Student: How does a binder grip a site where greasy and aromatic side chains mingle with polar groups, many of them on loops? Covering the first kind is favorable, but burying the second without a hydrogen-bond partner has a cost.

Our target is a bacterial thioredoxin-like fold domain-containing protein: MPLIMLMLLGAIAPAWGDELVMFGQQGCPYCAAWNREIGKIYDKTDEAKQVPLRRVDIHAERPADLRAVAGIHFTPTFVVMHCGREAARIVGYAGQELFWEQLDAALASIKKTTPAASPAPCSS

The starting minibinder has 68 residues: DEELYLAFEKMEFQYGDDFYSFSELREMYKNAKSKEEKEEIKKMANIAKEELLEYGGLSEKQLKKLKL

Folding the sequences together gives this model.
């Protein structure tokens, strides 16, 4: 009878979750500033509940689910992923106030384009 | 806020295989020896400015302060 419990746990992995992808690189001073000022507390914020942080090095092989994300020319660059697609982009880091304004605007835009009555918000 | 553009003066953007700041592009433009080289440097700067206008949170007024 214990085998049934393992099968139930394996059935709940969603294909795509929303996330905040931070494109960075080693030796990036503005990436370091973001990590120091935002990154230490990001996981405790309401924003992170909707878009958990994912860090990607721009010099590494691009993860398969991010192949369509093109034109990353600055570090840091933040991409808000919704339903496996780029929904918004924040280029650079010019301080905490601007970052939160940009991120909160992007998250608000996603809510406006996702009808509450739709039981299947994402399609491939 | 009026000084937000200063954060981008030293921030590097990728063009081809290399990275450039506006400070570096300005020096390169000043030292360029041909019209073709000047136009290429302008093109690089314009690409970076378009990204900053759309995604960087800078106003057009602030972007005008990022000059070659």
């Amino acid at each position: 009878m214990p085998l049934i419990m393992l099968m139930l746990l394996g059935a709940i992995a969603p294909a795509w979750g929303d996330e905040l992808v931070m494109f960075g690189q080693q030796g990036c001073p503005y990436c370091a500033a973001w990590n120091r000022e935002i990154g230490k507390i990001y996981d405790k914020t309401d924003e992170a509940k909707q878009v958990p942080l994912r860090r990607v090095d721009i010099h590494a092989e691009r993860p398969a689910d991010l192949r369509a994300v093109a034109g990353i020319h600055f570090t840091p660059t933040f991409v808000v992923m919704h339903c496996g697609r780029e929904a918004a982009r924040i280029v650079g880091y010019a301080g905490q106030e601007l970052f939160w304004e940009q991120l909160d605007a992007a998250l608000a835009s996603i809510k406006k384009t996702t009808p509450a009555a739709s039981p299947a918000p994402c399609s491939s | 806020d009026e000084e937000l553009y200063l954060a981008f003066e030293k921030m590097e953007f990728q063009y081809g295989d290399d990275f450039y700041s506006f400070s570096e592009l300005r020096e390169m433009y000043k030292n360029a020896k041909s019209k073709e080289e000047k136009e290429e440097i302008k093109k690089m700067a314009n690409i970076a400015k378009e990204e900053l206008l759309e995604y960087g949170g800078l106003s057009e007024k602030q972007l005008k302060k990022l000059k070659l």

Tutor: Every structure and outcome here is a computed prediction, with no affinity measured. Each design makes one change to the binder's parent sequence, the best so far, and is compared with it.

Student: Take Asp1 to Glu, at the binder's tip, which has no lasting contact with the target.

Tutor: That is predicted to be neutral, so the parent sequence stays. Glu1 makes no steady contact either, although binder Phe8 picks up target Gly92.

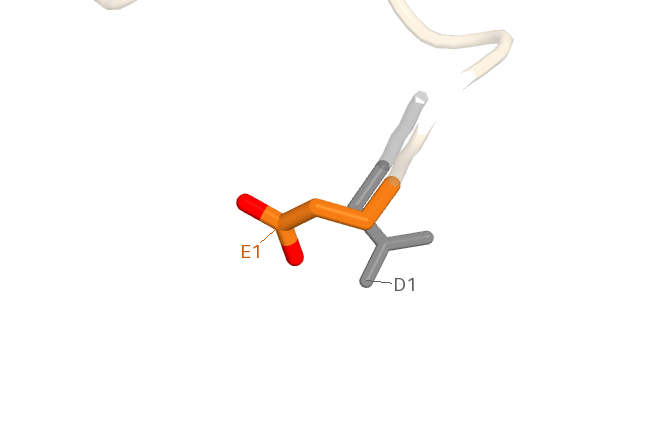
Asp1 to Glu, with no target residue near enough to draw; close-ups show the old side chain gray, the new one orange and target residues blue. These views use one predicted model apiece and draw its polar contacts as dashes; the text counts only contacts that most of the models share.

Student: What about Met11 to Gln? This loop methionine rests against the target's Tyr30, Phe74 and Gly92.

Tutor: It ranks higher and is carried forward. Gln11 gives up Phe74, keeps Tyr30 and Gly92, and both touches target Tyr93 and hydrogen-bonds to its backbone. An amide of similar length probably satisfies a polar group that methionine could not.

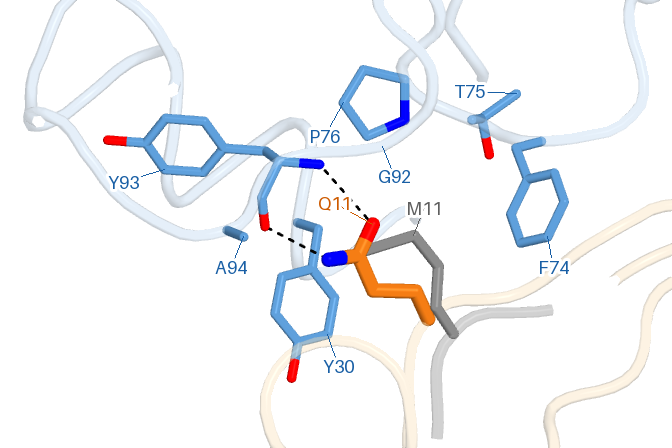
Met11 to Gln, with target Tyr30, Phe74, Gly92 and Tyr93.

Student: And Gln14 to Asn? In the binder's first strand, Gln14 lies against target His73 and pairs with it backbone to backbone.

Tutor: The design ranks lower and is dropped. Asn14 keeps both interactions, so the contacts leave this unexplained.

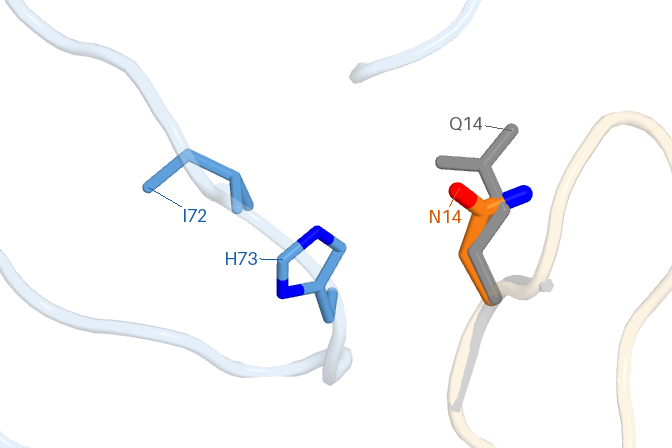
Gln14 to Asn, beside target Ile72 and His73.

Student: Lys10, in a loop, only grazes target Tyr30. How does Lys10 to Asn fare?

Tutor: It outperforms in silico and joins the parent sequence. Asn10 grazes Tyr30 too. Asparagine may suit the loop's shape, but no new contact accounts for the gain.

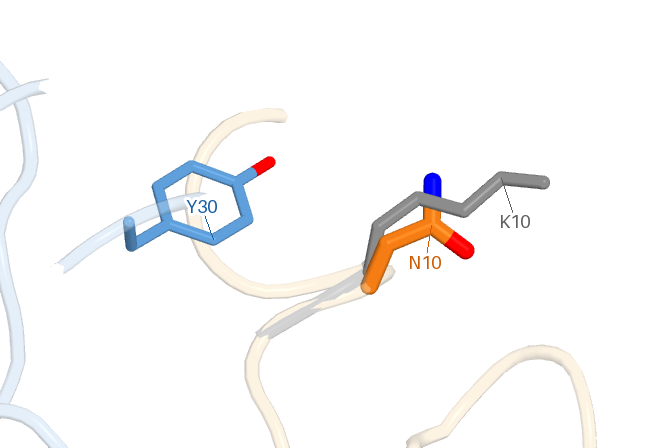
Lys10 to Asn, near target Tyr30.

Student: Consider Gln62 to Asp, in the fourth helix, with no steady hold on the target.

Tutor: This is predicted to be deleterious, and Gln62 stays. Asp62 has no partner on the target either. Aspartate is a poorer helix former, so the cost may lie within the binder.

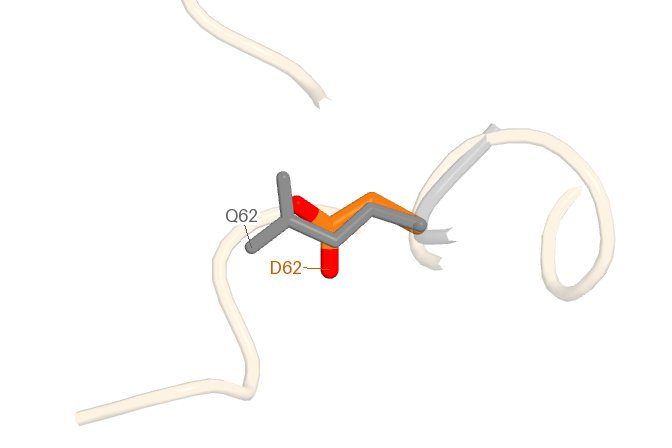
Gln62 to Asp, with no target residue close enough to show.

Student: What does Gln14 to Asn do now that Asn10 is present? Gln14 still has its packing and backbone pairing with target His73.

Tutor: Again it ranks worse and is discarded. Asn14 keeps the pairing and hydrogen-bonds to target Gln25, but its packing on His73 goes. Other binder residues close in on His73, while binder Ala7 and Phe8 lose contacts across the interface. The shorter side chain may fit this spot less well.

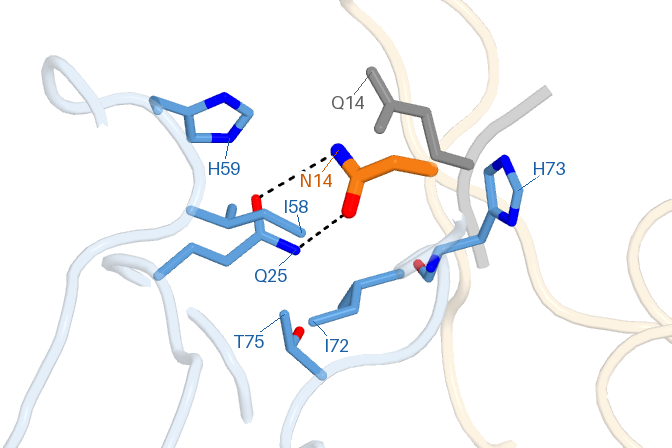
Gln14 to Asn, with target Gln25, Ile58, His59 and His73.

Student: In the first helix, Leu4 sits against target Ala94 and Leu98. What of Leu4 to Tyr?

Tutor: That is predicted to stabilize the complex, and it is kept. Tyr4 touches the same residues, perhaps covering them more fully while offering a polar tip at the edge of the patch.

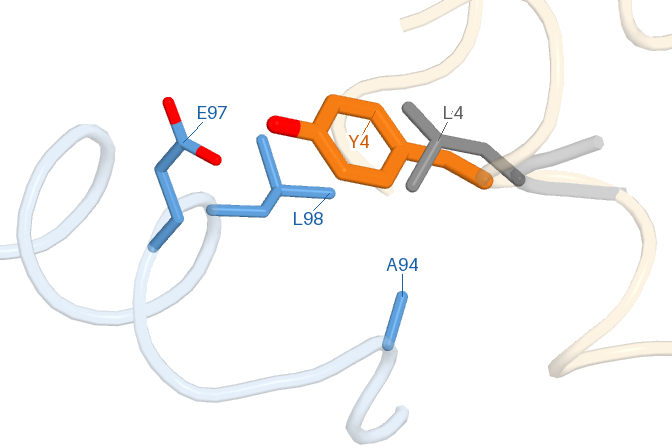
Leu4 to Tyr, with target Ala94, Glu97 and Leu98.

Student: How about Asp18 to Gly? Asp18, in the second strand, makes no regular target contact.

Tutor: The ranking is about the same, so Asp18 remains. Gly18 makes none either, and the side chain seems to matter little.

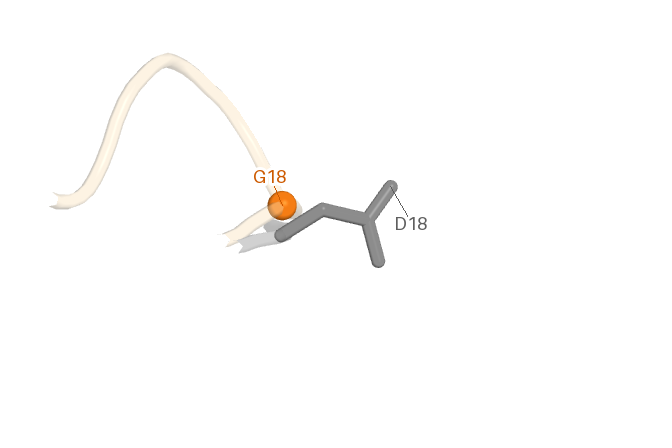
Asp18 to Gly, with no target residue in drawing range.

Student: Its neighbor Phe19 leans on target Gln25, Ile58 and His59. What happens with Phe19 to Glu?

Tutor: It ranks better and enters the parent sequence. Glu19 trades that packing for a hydrogen bond to Gln25, while binder Gln11 stops packing against target Tyr93. This fairly polar corner may prefer a hydrogen-bond acceptor to a bare ring.

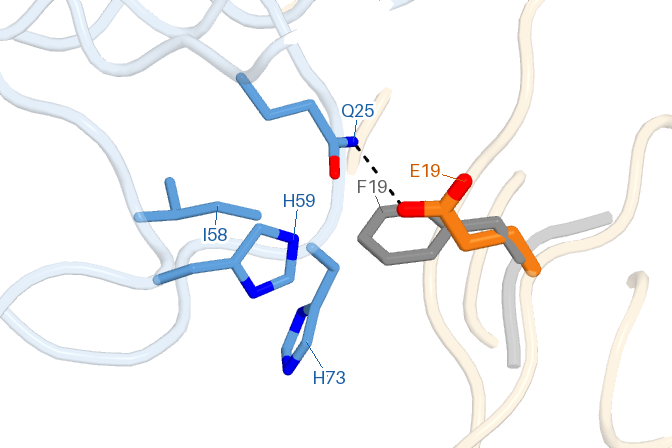
Phe19 to Glu, with target Gln25, Ile58, His59 and His73.

Student: Now Gln11 to Tyr. The glutamine contacts target Tyr30 and Gly92 and bonds to the Tyr93 backbone.

Tutor: It underperforms badly in silico, so Gln11 stays. No reliable binding arrangement emerges, leaving no contacts to interpret. A spot that accommodates slender methionine or glutamine may be too tight for a rigid ring.

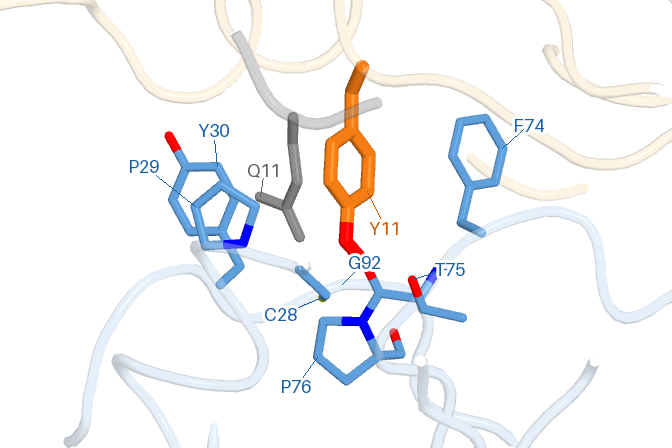
Gln11 to Tyr, with target Tyr30, Phe74, Pro76 and Gly92.

Student: Loop residue Glu12 just brushes target His73, Phe74 and Thr75. What about Glu12 to Met?

Tutor: The design ranks far lower and is set aside. Met12 forms a backbone hydrogen bond with the Thr75 backbone, and binder Gln14 loses its packing on His73. That hardly explains so large a drop, though a greasy side chain may be ill-suited here.

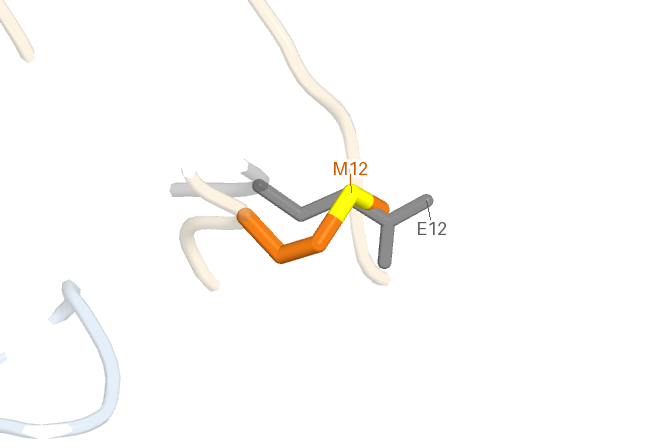
Glu12 to Met, with no target residue near enough to appear.

Student: And Glu12 to Arg, from the same light contacts?

Tutor: That is predicted to be neutral, and Glu12 is retained. Arg12 brushes the same residues, and binder Tyr4 picks up contact with target Ala94. Since either charge is tolerated and methionine is not, polarity seems to matter more than the sign of the charge.

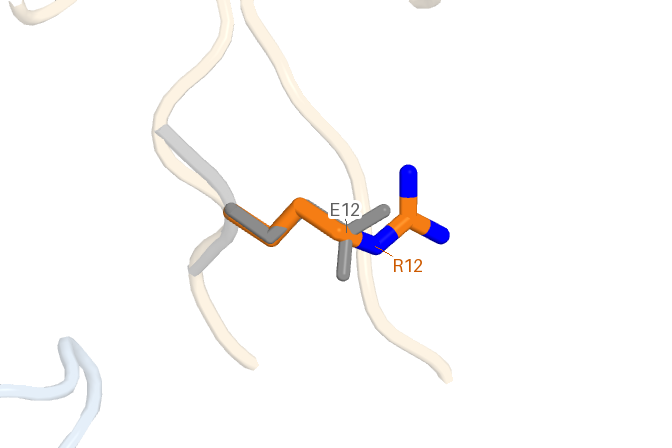
Glu12 to Arg, with no target residue close enough to draw.

Student: In the third helix, Glu51 hydrogen-bonds to target His73 and lies along Phe74 and Val91. What does Glu51 to Ser do?

Tutor: It is predicted to destabilize the complex greatly, so Glu51 stays. Ser51 bonds to and touches His73, but loses Phe74 and Val91. The first helix rearranges its contacts too: binder Tyr4 and Phe8 find new partners, but Ala7 loses its bond to target Tyr30, and Phe8 leaves Gly92 and Ala94. Glutamate's length probably matters alongside its hydrogen bond.

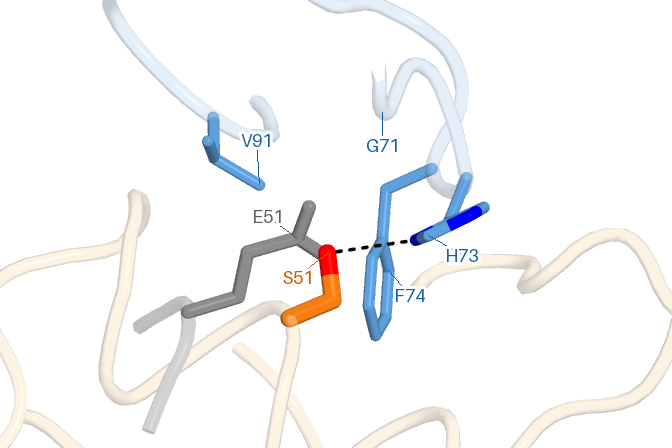
Glu51 to Ser, with target His73, Phe74 and Val91.

Student: Take Ala7 to Leu. This first-helix alanine touches target Ala94, and its backbone hydrogen-bonds to target Tyr30.

Tutor: It ranks much worse and is dropped. The prediction yields no trustworthy placement of the binder. The helix probably approaches too closely here to fit leucine.

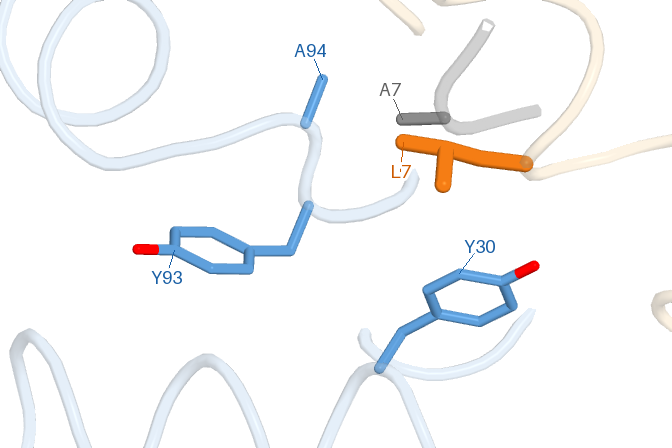
Ala7 to Leu, with target Tyr30, Tyr93 and Ala94.

Student: What about Gly56 to Arg, in a loop that skims target Val91, Leu98 and Gln102?

Tutor: That is predicted to be strongly deleterious, and Gly56 remains. Arg56 packs against Val91 and hydrogen-bonds to its backbone and to Gln102. Despite further gains elsewhere, binder Ala7, Phe8 and Gln14 lose contacts with target Tyr30, Gly92 and His73, respectively. Arginine may wedge the partners out of position, or the turn may need glycine's flexibility.

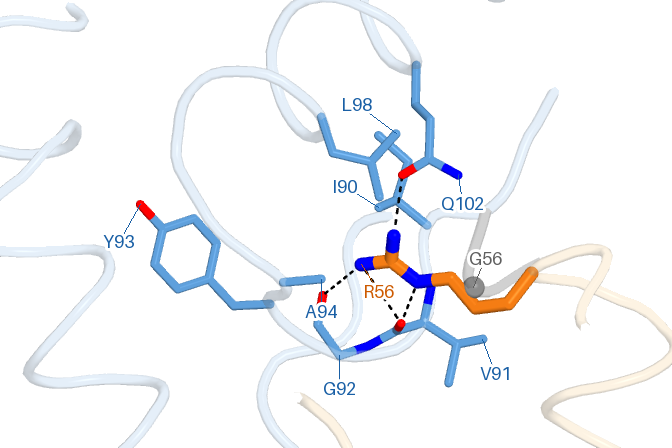
Gly56 to Arg, with target Val91, Leu98 and Gln102.

Student: Tyr4 currently rests on target Leu98. How does Tyr4 to Phe compare?

Tutor: It underperforms in silico, so Tyr4 is kept. Phe4 still contacts Leu98. Only the hydroxyl is missing, which suggests that it contributes, though these contacts do not show how.

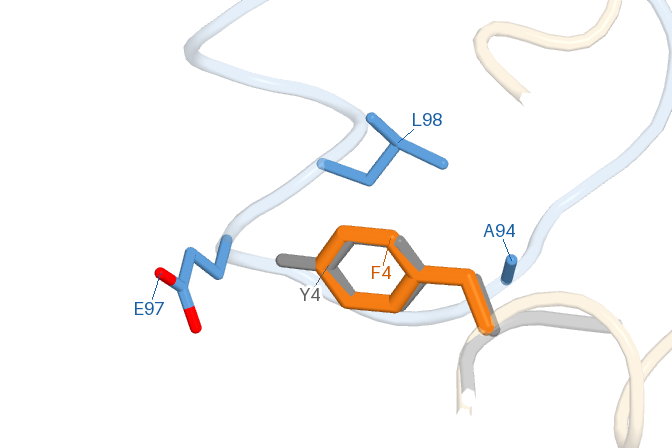
Tyr4 to Phe, with target Ala94, Glu97 and Leu98.

Student: And Gln14 to Tyr? Gln14 still lies on target His73 and pairs with its backbone.

Tutor: This is predicted to be beneficial and is carried forward. Tyr14 preserves both interactions, packs against target Ile58, and hydrogen-bonds to target Gln25 and His59. It seems to span a gap that glutamine and the shorter asparagine cannot fill.

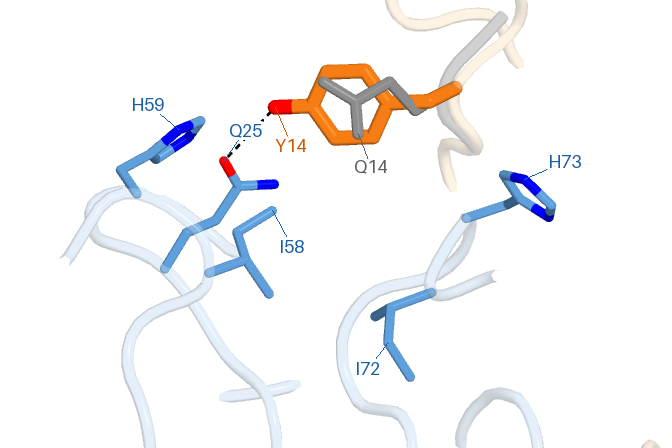
Gln14 to Tyr, with target Gln25, Ile58, His59 and His73.

Student: Phe8, in the first helix, covers target Phe74, Gly92 and Ala94. What about Phe8 to Trp?

Tutor: It ranks far worse, and Phe8 stays. Trp8 keeps Gly92 and Ala94 but swaps Phe74 for target Val91, and binder Tyr4 loses a hydrogen bond it has to target Glu97 in this parent sequence. The larger ring probably nudges the helix out of place.

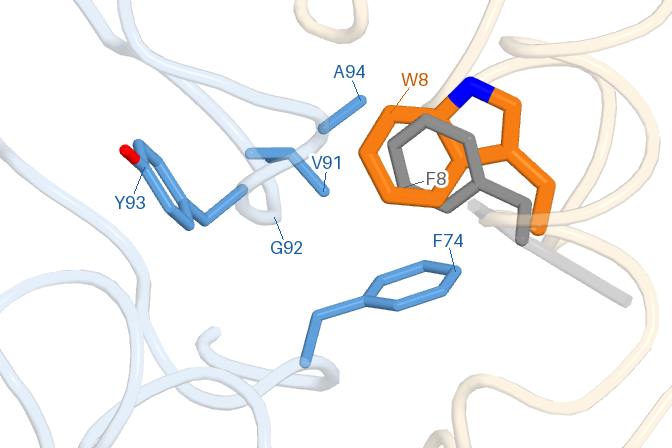
Phe8 to Trp, with target Phe74, Val91, Gly92 and Ala94.

Student: Which design is best overall?

Tutor: The one combining Leu4 to Tyr, Lys10 to Asn, Met11 to Gln, Gln14 to Tyr and Phe19 to Glu. It ranks far higher than the start, and its interface is predicted with confidence.

Its sequence is: DEEYYLAFENQEFYYGDDEYSFSELREMYKNAKSKEEKEEIKKMANIAKEELLEYGGLSEKQLKKLKL

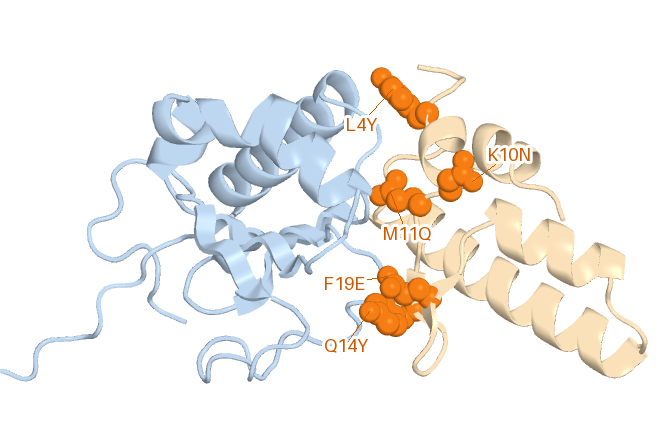
The final complex, with the target pale blue, the binder pale orange and side chains that differ from the start as orange spheres.

Student: So what does this target want from a binder?

Tutor: The predictions favor a snug cover over target Phe74, supplied by binder Phe8, Phe13, Ala48, Leu52 and the long side chain of Glu51, which also bonds to target His73. Backbone pairing anchors binder Tyr14 to target His73 and binder Tyr55 to target Val91.

Around that core, they favor side chains that can hydrogen-bond: binder Tyr4 for target Leu98 and Glu97, slender Gln11 for the target's Tyr93 backbone, Tyr14 for target Gln25 and His59, and Glu19 for the same Gln25. In the binder's loop, they prefer Asn10 to lysine and a charged residue at 12 to methionine.

They disfavor extra bulk at binder positions 7, 8, 11 and 56, shorter side chains at 14 and 51, loss of the hydroxyl at 4, and aspartate at 62. A new contact appears to help only when the rest of the interface can stay seated.